# A nanobody against an ABM domain-containing protein

The surface that this nanobody covers on its target, an ABM domain-containing protein, consists of a helix, a short loop and the β-strand that follows. It presents a mixture of small hydrophobic side chains, polar and charged groups, and accessible backbone.

Target sequence: MIRFRVGEAVQREFGPRLAAAVEVLSRQKGFVAARTGRNVDDPELLALTMEWENVGSYRRALSPFEVKMAAVPLLSEAIDEPTAYESFEAAHLP

Starting nanobody sequence: EVQLVESGGGLVQPGGSLRLSCAASGRTSGIIWDGWFRQAPGKGRELVASILVSDGRTYYPDSVEGRFTISRDNAKRMVYLQMNSLRAEDTAVYYCAALVRRRYGLYKKYWGQGTQVTVSS

Here is the predicted structure of the unmutated complex.
Amino acid sequence: MIRFRVGEAVQREFGPRLAAAVEVLSRQKGFVAARTGRNVDDPELLALTMEWENVGSYRRALSPFEVKMAAVPLLSEAIDEPTAYESFEAAHLP
Amino acid sequence: EVQLVESGGGLVQPGGSLRLSCAASGRTSGIIWDGWFRQAPGKGRELVASILVSDGRTYYPDSVEGRFTISRDNAKRMVYLQMNSLRAEDTAVYYCAALVRRRYGLYKKYWGQGTQVTVSS
């Protein structure tokens, strides 16, 4: 899950950049799905969640030149926080 | 849901040509791009062609550029891959894929079942 703080005045310009980043990432091996969202209580807080076959496929997806040119600059604008999660069964937490 | 069904695979000699087809059915609204991937024995899937629905822009990796052409027939809901100057290293299972945007910000990639292409003397 990747979150962005984007001022409302510039969200019109940010949206196409986010869509282009999703399009480029979706062509990479292991991409399954993505969802874009806006926080209902803070409209400047945007989120991108992505599903990948595994963590390795996500990390390798950032290496191709096309992704470095078209997606990585946008991803570098994200809030500086942990973004990569693995799935777990909630009933199985120790 | 979107269903994708490939056809047109087969056996062809080196230097030959083959045209693959992909029929899309189901909820086909919202397709962002159509593409072709291939998977050779013992290797991972790799993208070999994609086409953006919005403006028709295409992408090809260096390994197939100049030899493969993706095209789309909107009226028939068909996507084609024209493969020319085929080589033994093009032998693989070819998969049609589509990225579909749904409501509420969802993007999901869908796959066909695959069609075998074999390039051999």

Residues are numbered sequentially along each chain, without an antibody numbering scheme. On the target, the helix carries Ala19, Val22, Glu23, Ser26 and Arg27, the loop includes Gln28 and Phe31, and the strand includes Val32 through Thr36.

All structures and binding outcomes here are computed, and none has been measured at the bench. Each variant makes one substitution in the baseline, the best design so far, and is compared with it.

## Lys109 to Gly

Lys109, in the binder's third complementarity-determining region (CDR3), hydrogen-bonds to the backbone of target Ser26 and Gln28 and rests against Phe31. Its own backbone pairs with that of target Val32. The prediction for glycine here is that binding deteriorates sharply.

The variant has no reliably modelled position on the target and is discarded. Glycine removes both the ammonium group that reaches the target's loop and the hydrocarbon chain beside Phe31, which probably costs the binder an anchor.

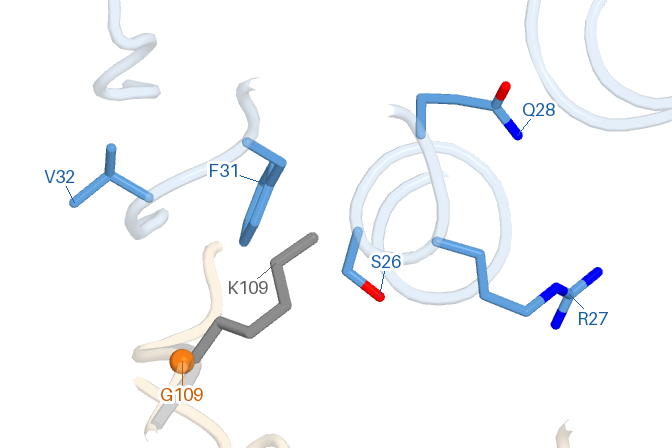
Lys109 to Gly is laid onto the baseline pose near target Ser26, Gln28, Phe31 and Val32, with the old side chain in gray, the new residue in orange and target residues in blue. Dashes in these pictures mark polar contacts in a single prediction; some don't hold up in repeat predictions, and the text doesn't count them.

## Tyr104 to Asn

Binder Tyr104, also in CDR3, hydrogen-bonds through its backbone to target Arg35. Substituting asparagine is predicted to spare affinity for the target.

Asn104 makes the same bond. Because the contact belongs to the main chain, the aromatic ring appears to contribute little. With nothing gained, the baseline keeps tyrosine.

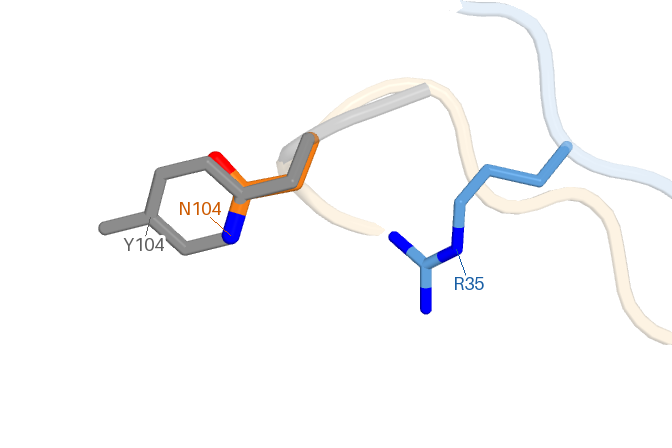
Tyr104 to Asn is shown beside target Arg35.

## Trp33 to Leu

Trp33, in the binder's CDR1, lies against Glu23, Ser26 and Arg27 of the target helix and hydrogen-bonds to Ser26. Applied to this binder, leucine at position 33 is predicted to be highly detrimental to binding.

No dependable complex emerges, and tryptophan stays. Leucine is hydrophobic, but it has neither the broad face of the indole ring nor its hydrogen-bond donor, and the helix contact probably depends on one or both.

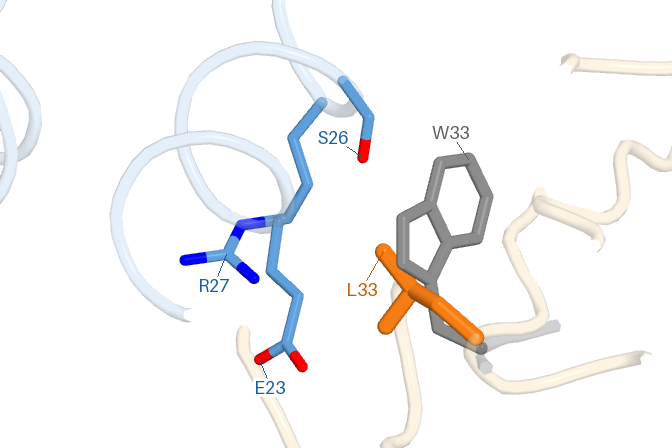
Trp33 to Leu is shown with target Glu23, Ser26 and Arg27.

## Arg102 to Leu

Arg102 sits in the binder's CDR3 without any persistent contact with the target. With leucine in its place, modelled binding moves upward relative to the baseline.

Leu102 makes no lasting contact either, and binder Lys108 loses its packing against target Ala33, so the contacts do not explain the gain. One possibility is that removing a charge from a run of arginines favors the loop's bound shape. Leu102 is carried forward.

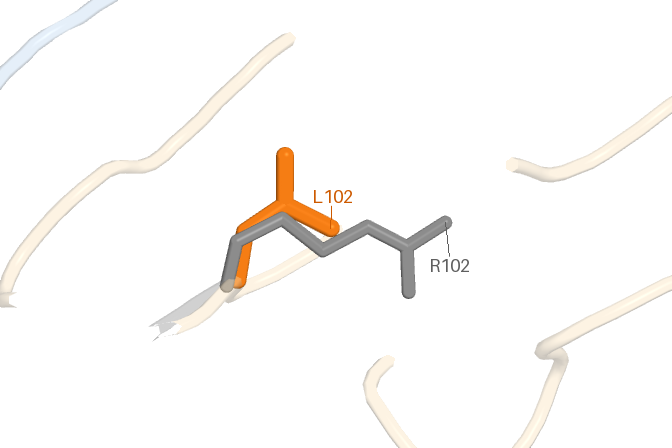
Arg102 to Leu is shown with no target residue near enough to draw.

## Tyr107 to Ser

In the binder's CDR3, Tyr107 packs against target Val22 and Ala34, spanning helix and strand, while its backbone hydrogen-bonds to that of Ala34. The computed result for serine is that binding holds steady.

Ser107 keeps the backbone bond and gives up the packing, while binder Lys108 regains its contact with target Ala33. The ring thus seems dispensable here, perhaps because backbone pairing does much of the work. The baseline retains Tyr107.

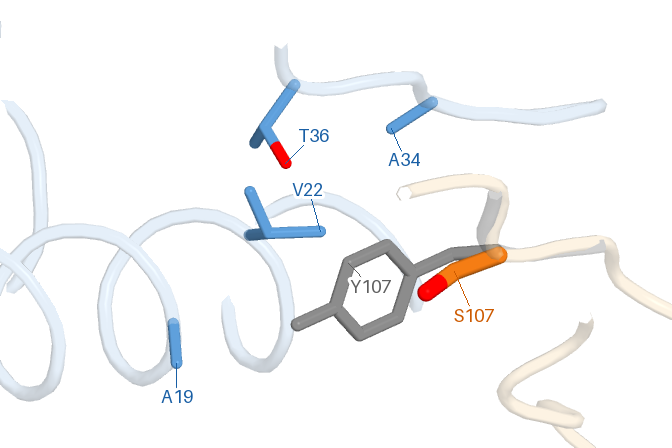
Tyr107 to Ser is shown among target Ala19, Val22, Ala34 and Thr36.

## Arg103 to Thr

Binder Arg103, in CDR3, only grazes target Arg35. The threonine substitution leaves predicted affinity about where it was.

Thr103 has no regular partner on the target, and the bond from the backbone of binder Tyr104 to target Arg35 disappears, suggesting that this bond is worth little. Removing a positive charge from CDR3 is evidently no general route to improvement. Arginine is kept.

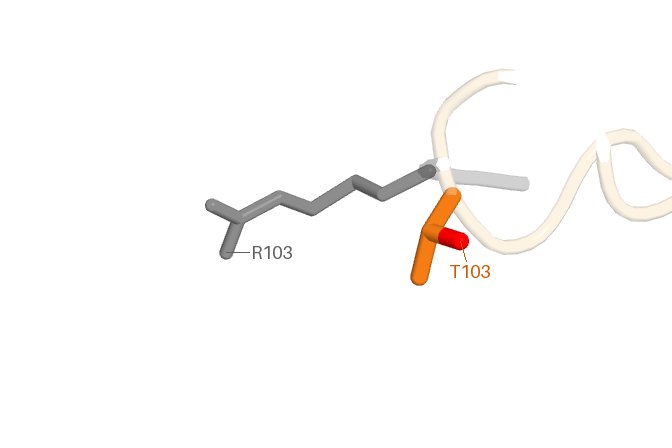
Arg103 to Thr is shown without target residues, none being close enough to include.

## Tyr59 to Ser

Tyr59, in the binder's CDR2, makes only glancing contact with target Arg27 and Glu66. In this binder, serine at position 59 is predicted to be beneficial for binding.

Ser59 forms no sustained contact with the target, so no new interaction accounts for the improvement. A bulky ring at the rim may cost more to accommodate than it returns, whereas a small polar group can simply remain in water. Ser59 joins Leu102 in the baseline.

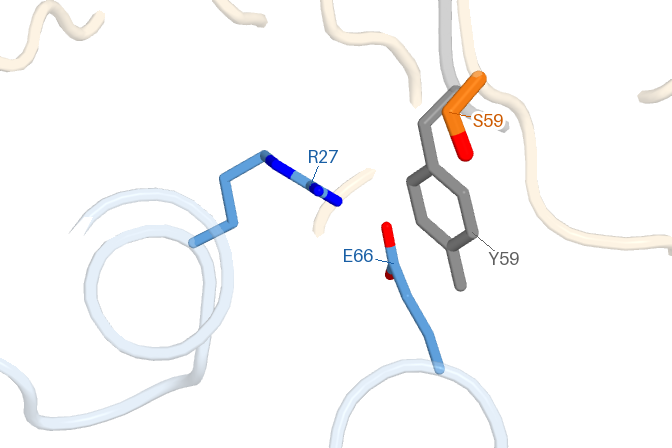
Tyr59 to Ser is shown near target Arg27 and Glu66.

## Lys108 to Arg

In the current baseline, Lys108 of the binder's CDR3 just brushes Val32 and Ala33 on the target strand. With arginine there, modelled binding moves neither up nor down to any clear degree.

Arg108 settles against target Ala33 and preserves the positive charge. Contact with so small a side chain probably buries too little surface to matter, and lysine remains.

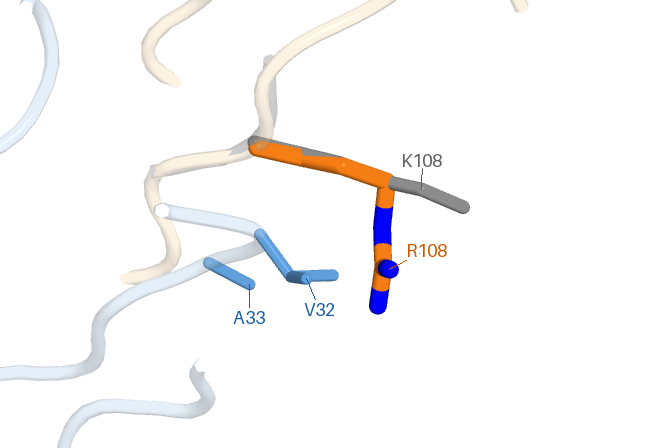
Lys108 to Arg is shown alongside target Val32 and Ala33.

## Tyr107 to Leu

This variant places leucine at binder position 107, where tyrosine covers target Val22 and Ala34 and pairs with the Ala34 backbone. The predicted outcome is that binding deteriorates.

Leu107 keeps the backbone bond and the Val22 contact but no longer packs against Ala34; binder Lys108 picks up target Ala33. Lost packing alone cannot be the reason, since serine loses more and is tolerated in an earlier baseline. The branched side chain may instead fit awkwardly between helix and strand. Tyrosine stays.

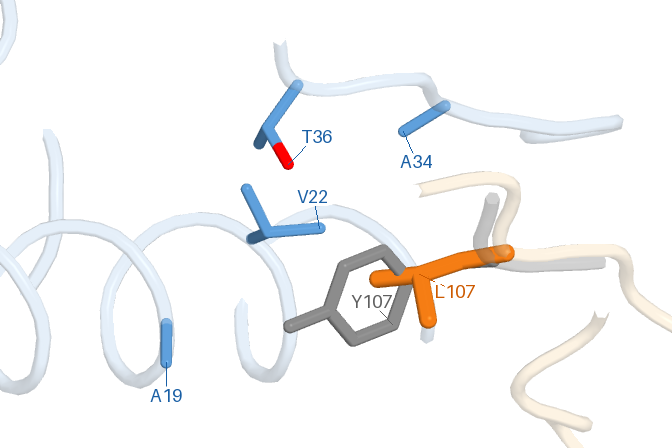
Tyr107 to Leu is shown with target Ala19, Val22, Ala34 and Thr36.

## Leu99 to Lys

Leu99, near the start of the binder's CDR3, leans on Ser26 of the target helix. The lysine substitution is predicted to compromise affinity severely.

The variant cannot be placed on the target with confidence, so its contacts are unknown. A plausible reading is that lysine brings a charge, which is costly to strip of water, to a spot suited to nonpolar packing. The baseline keeps leucine.

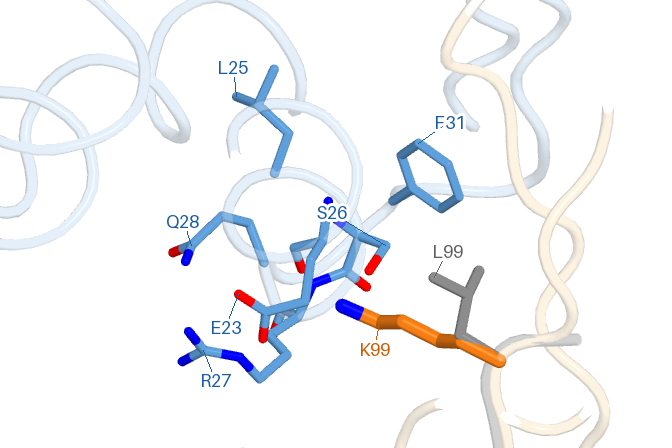
Leu99 to Lys is superimposed on the baseline pose near target Glu23, Leu25, Ser26, Arg27, Gln28 and Phe31.

## Tyr104 to Gly

Glycine removes the whole side chain of binder Tyr104, whose backbone bonds to target Arg35. Applied to the baseline, this change is predicted to be neutral for binding.

Gly104 preserves the bond, and binder Leu47, in the framework, regains a contact with target Arg27 seen in the starting design. As with asparagine, the result implies that the target asks little of this side chain. The substitution is not adopted.

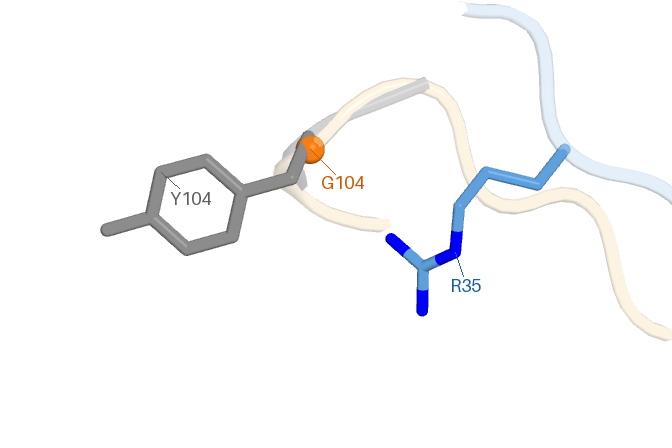
Tyr104 to Gly is shown next to target Arg35.

## Trp33 to Phe

Here phenylalanine replaces binder Trp33, which covers target Glu23, Ser26 and Arg27 and hydrogen-bonds to Ser26. Relative to the baseline, computed binding moves steeply downward.

Phe33 still lies against the same helix residues, and binder Lys108 gains packing with target Ala33, but the hydrogen bond to Ser26 is gone. Together with the leucine variant, this points to the indole NH as important, although the larger ring may also matter. Tryptophan is retained.

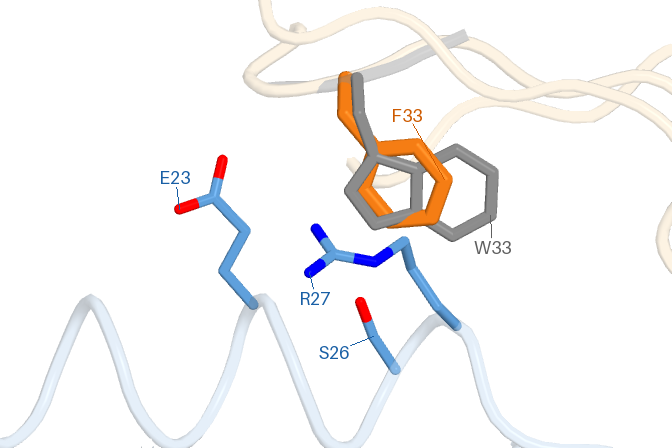
Trp33 to Phe is shown against target Glu23, Ser26 and Arg27.

## Leu106 to Met

Leu106, in the binder's CDR3, rests against Arg35 of the target strand. For methionine at this position, the prediction is that binding holds steady.

Met106 contacts the same residue. The two side chains are nonpolar and similar in size, and either can presumably lie along the hydrocarbon part of the arginine. The baseline is unchanged.

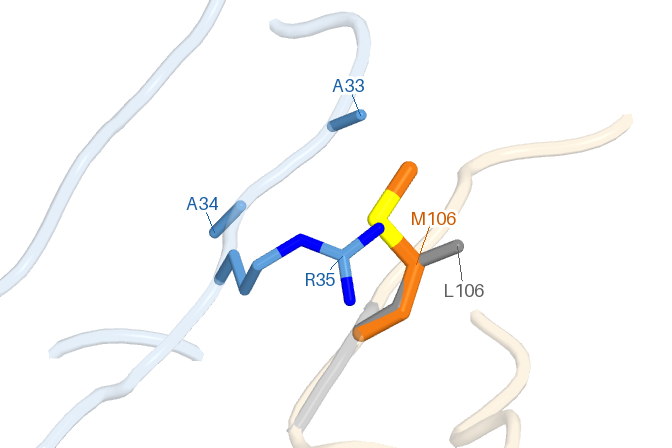
Leu106 to Met is shown with target Ala33, Ala34 and Arg35.

## Tyr104 to Leu

Leucine puts a branched aliphatic group in place of binder Tyr104, which reaches target Arg35 through its backbone. The substitution is expected to leave affinity largely intact.

Leu104 has no stable contact with the target. Elsewhere, binder Leu47 and Lys108 gain packing against target Arg27 and Ala33 respectively, while binder Trp33 loses its packing against target Glu23. These shifts may offset one another, or each may be minor. Tyr104 remains.

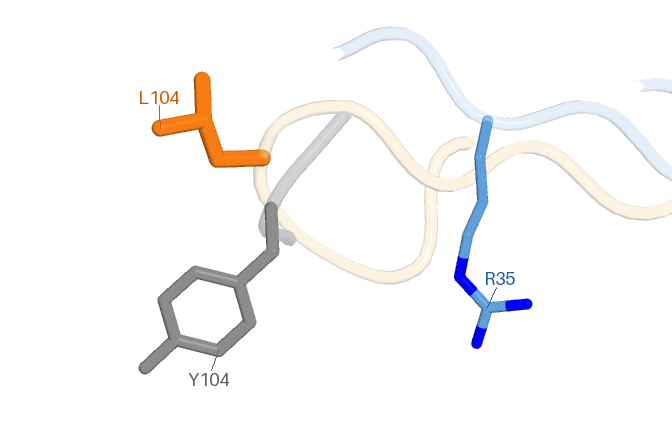
Tyr104 to Leu is shown near target Arg35.

## Tyr107 to Phe

Phenylalanine removes only the hydroxyl of binder Tyr107, the residue that lies over target Val22 and Ala34 and pairs with the Ala34 backbone. In this binder, the change is predicted to be neutral.

Phe107 preserves all of these contacts, and binder Lys108 again meets target Ala33. The hydroxyl appears unnecessary, and a flat ring seems to fit where leucine does less well. The baseline keeps tyrosine.

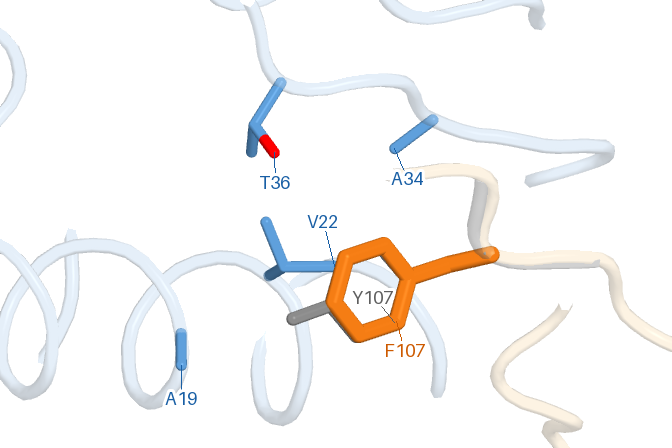
Tyr107 to Phe is shown beside target Ala19, Val22, Ala34 and Thr36.

## Lys109 to Pro

Proline replaces binder Lys109, which bonds to the backbone of target Ser26 and Gln28, lies against Phe31 and pairs its main chain with Val32. Modelled binding falls far below that of the baseline.

No trustworthy bound arrangement is found, and lysine stays. Proline lacks the long, charged side chain and also has no backbone NH to donate. Since glycine keeps that NH and fares badly too, loss of the lysine side chain is the simplest shared explanation, though both substitutions could also disturb the backbone's shape.

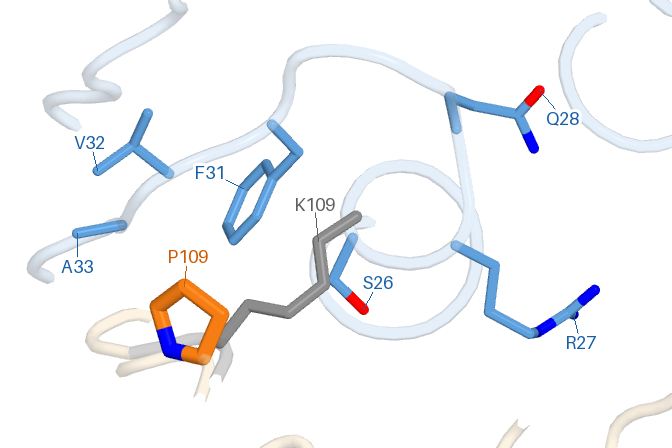
Lys109 to Pro is laid onto the baseline pose near target Ser26, Gln28, Phe31 and Val32.

## Tyr104 to Trp

Tryptophan enlarges the ring system of binder Tyr104, whose main chain bonds to target Arg35. The computed result is that binding stays about the same.

Trp104 maintains that bond but is not carried forward. With residues from glycine to tryptophan tolerated, this side chain probably has ample room and little role in recognition.

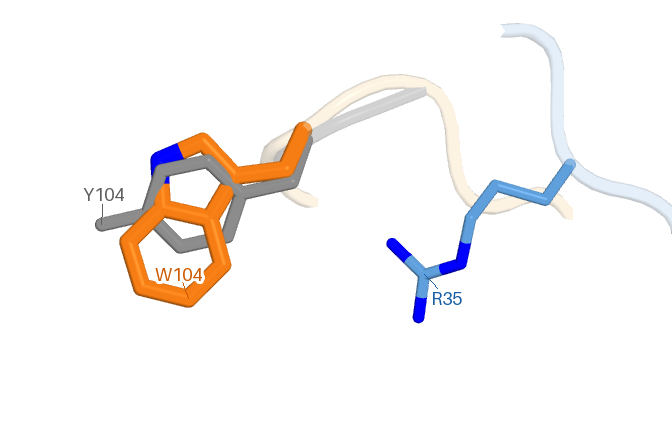
Tyr104 to Trp is shown with target Arg35.

## The final design: Tyr59 to Ser with Arg102 to Leu

The best design carries Ser59 and Leu102. It is predicted to bind far better than the starting nanobody, and its interface is modelled with confidence.

Final nanobody sequence: EVQLVESGGGLVQPGGSLRLSCAASGRTSGIIWDGWFRQAPGKGRELVASILVSDGRTSYPDSVEGRFTISRDNAKRMVYLQMNSLRAEDTAVYYCAALVRLRYGLYKKYWGQGTQVTVSS

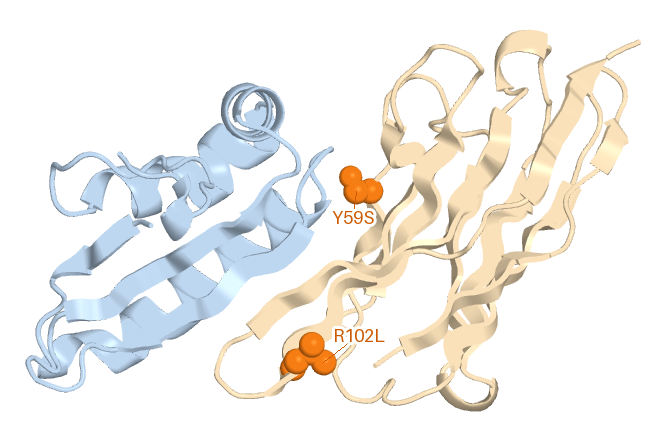
The whole final complex is shown with the target in pale blue, the binder in pale orange and the substituted side chains, Ser59 and Leu102, as orange spheres.

## What this target wants from a binder

The predictions favor a binder that grips the end of the target helix and the adjoining loop, where binder Trp33, Leu99 and Lys109 converge on target Ser26. Position 33 appears to need a broad aromatic ring with a hydrogen-bond donor, and position 109 a long, positively charged side chain that reaches the target backbone. Nonpolar leucine suits position 99, although lysine is the only alternative examined.

Along the target strand, the modelled interface relies on backbone pairing of binder Gly105, Tyr107 and Lys109 with target Thr36, Ala34 and Val32 respectively. Several binder side chains here have latitude: leucine or methionine serves at 106, lysine or arginine at 108, and tyrosine, phenylalanine or serine at 107. Position 103 accepts threonine, and 104 accepts every residue tried.

Both predicted gains arise outside the main contacts, from a small polar residue at binder position 59 and an uncharged, hydrophobic one at 102, for reasons that remain uncertain. The predictions favor keeping these while avoiding leucine at 107 and, above all, leucine or phenylalanine at 33, lysine at 99, and glycine or proline at 109.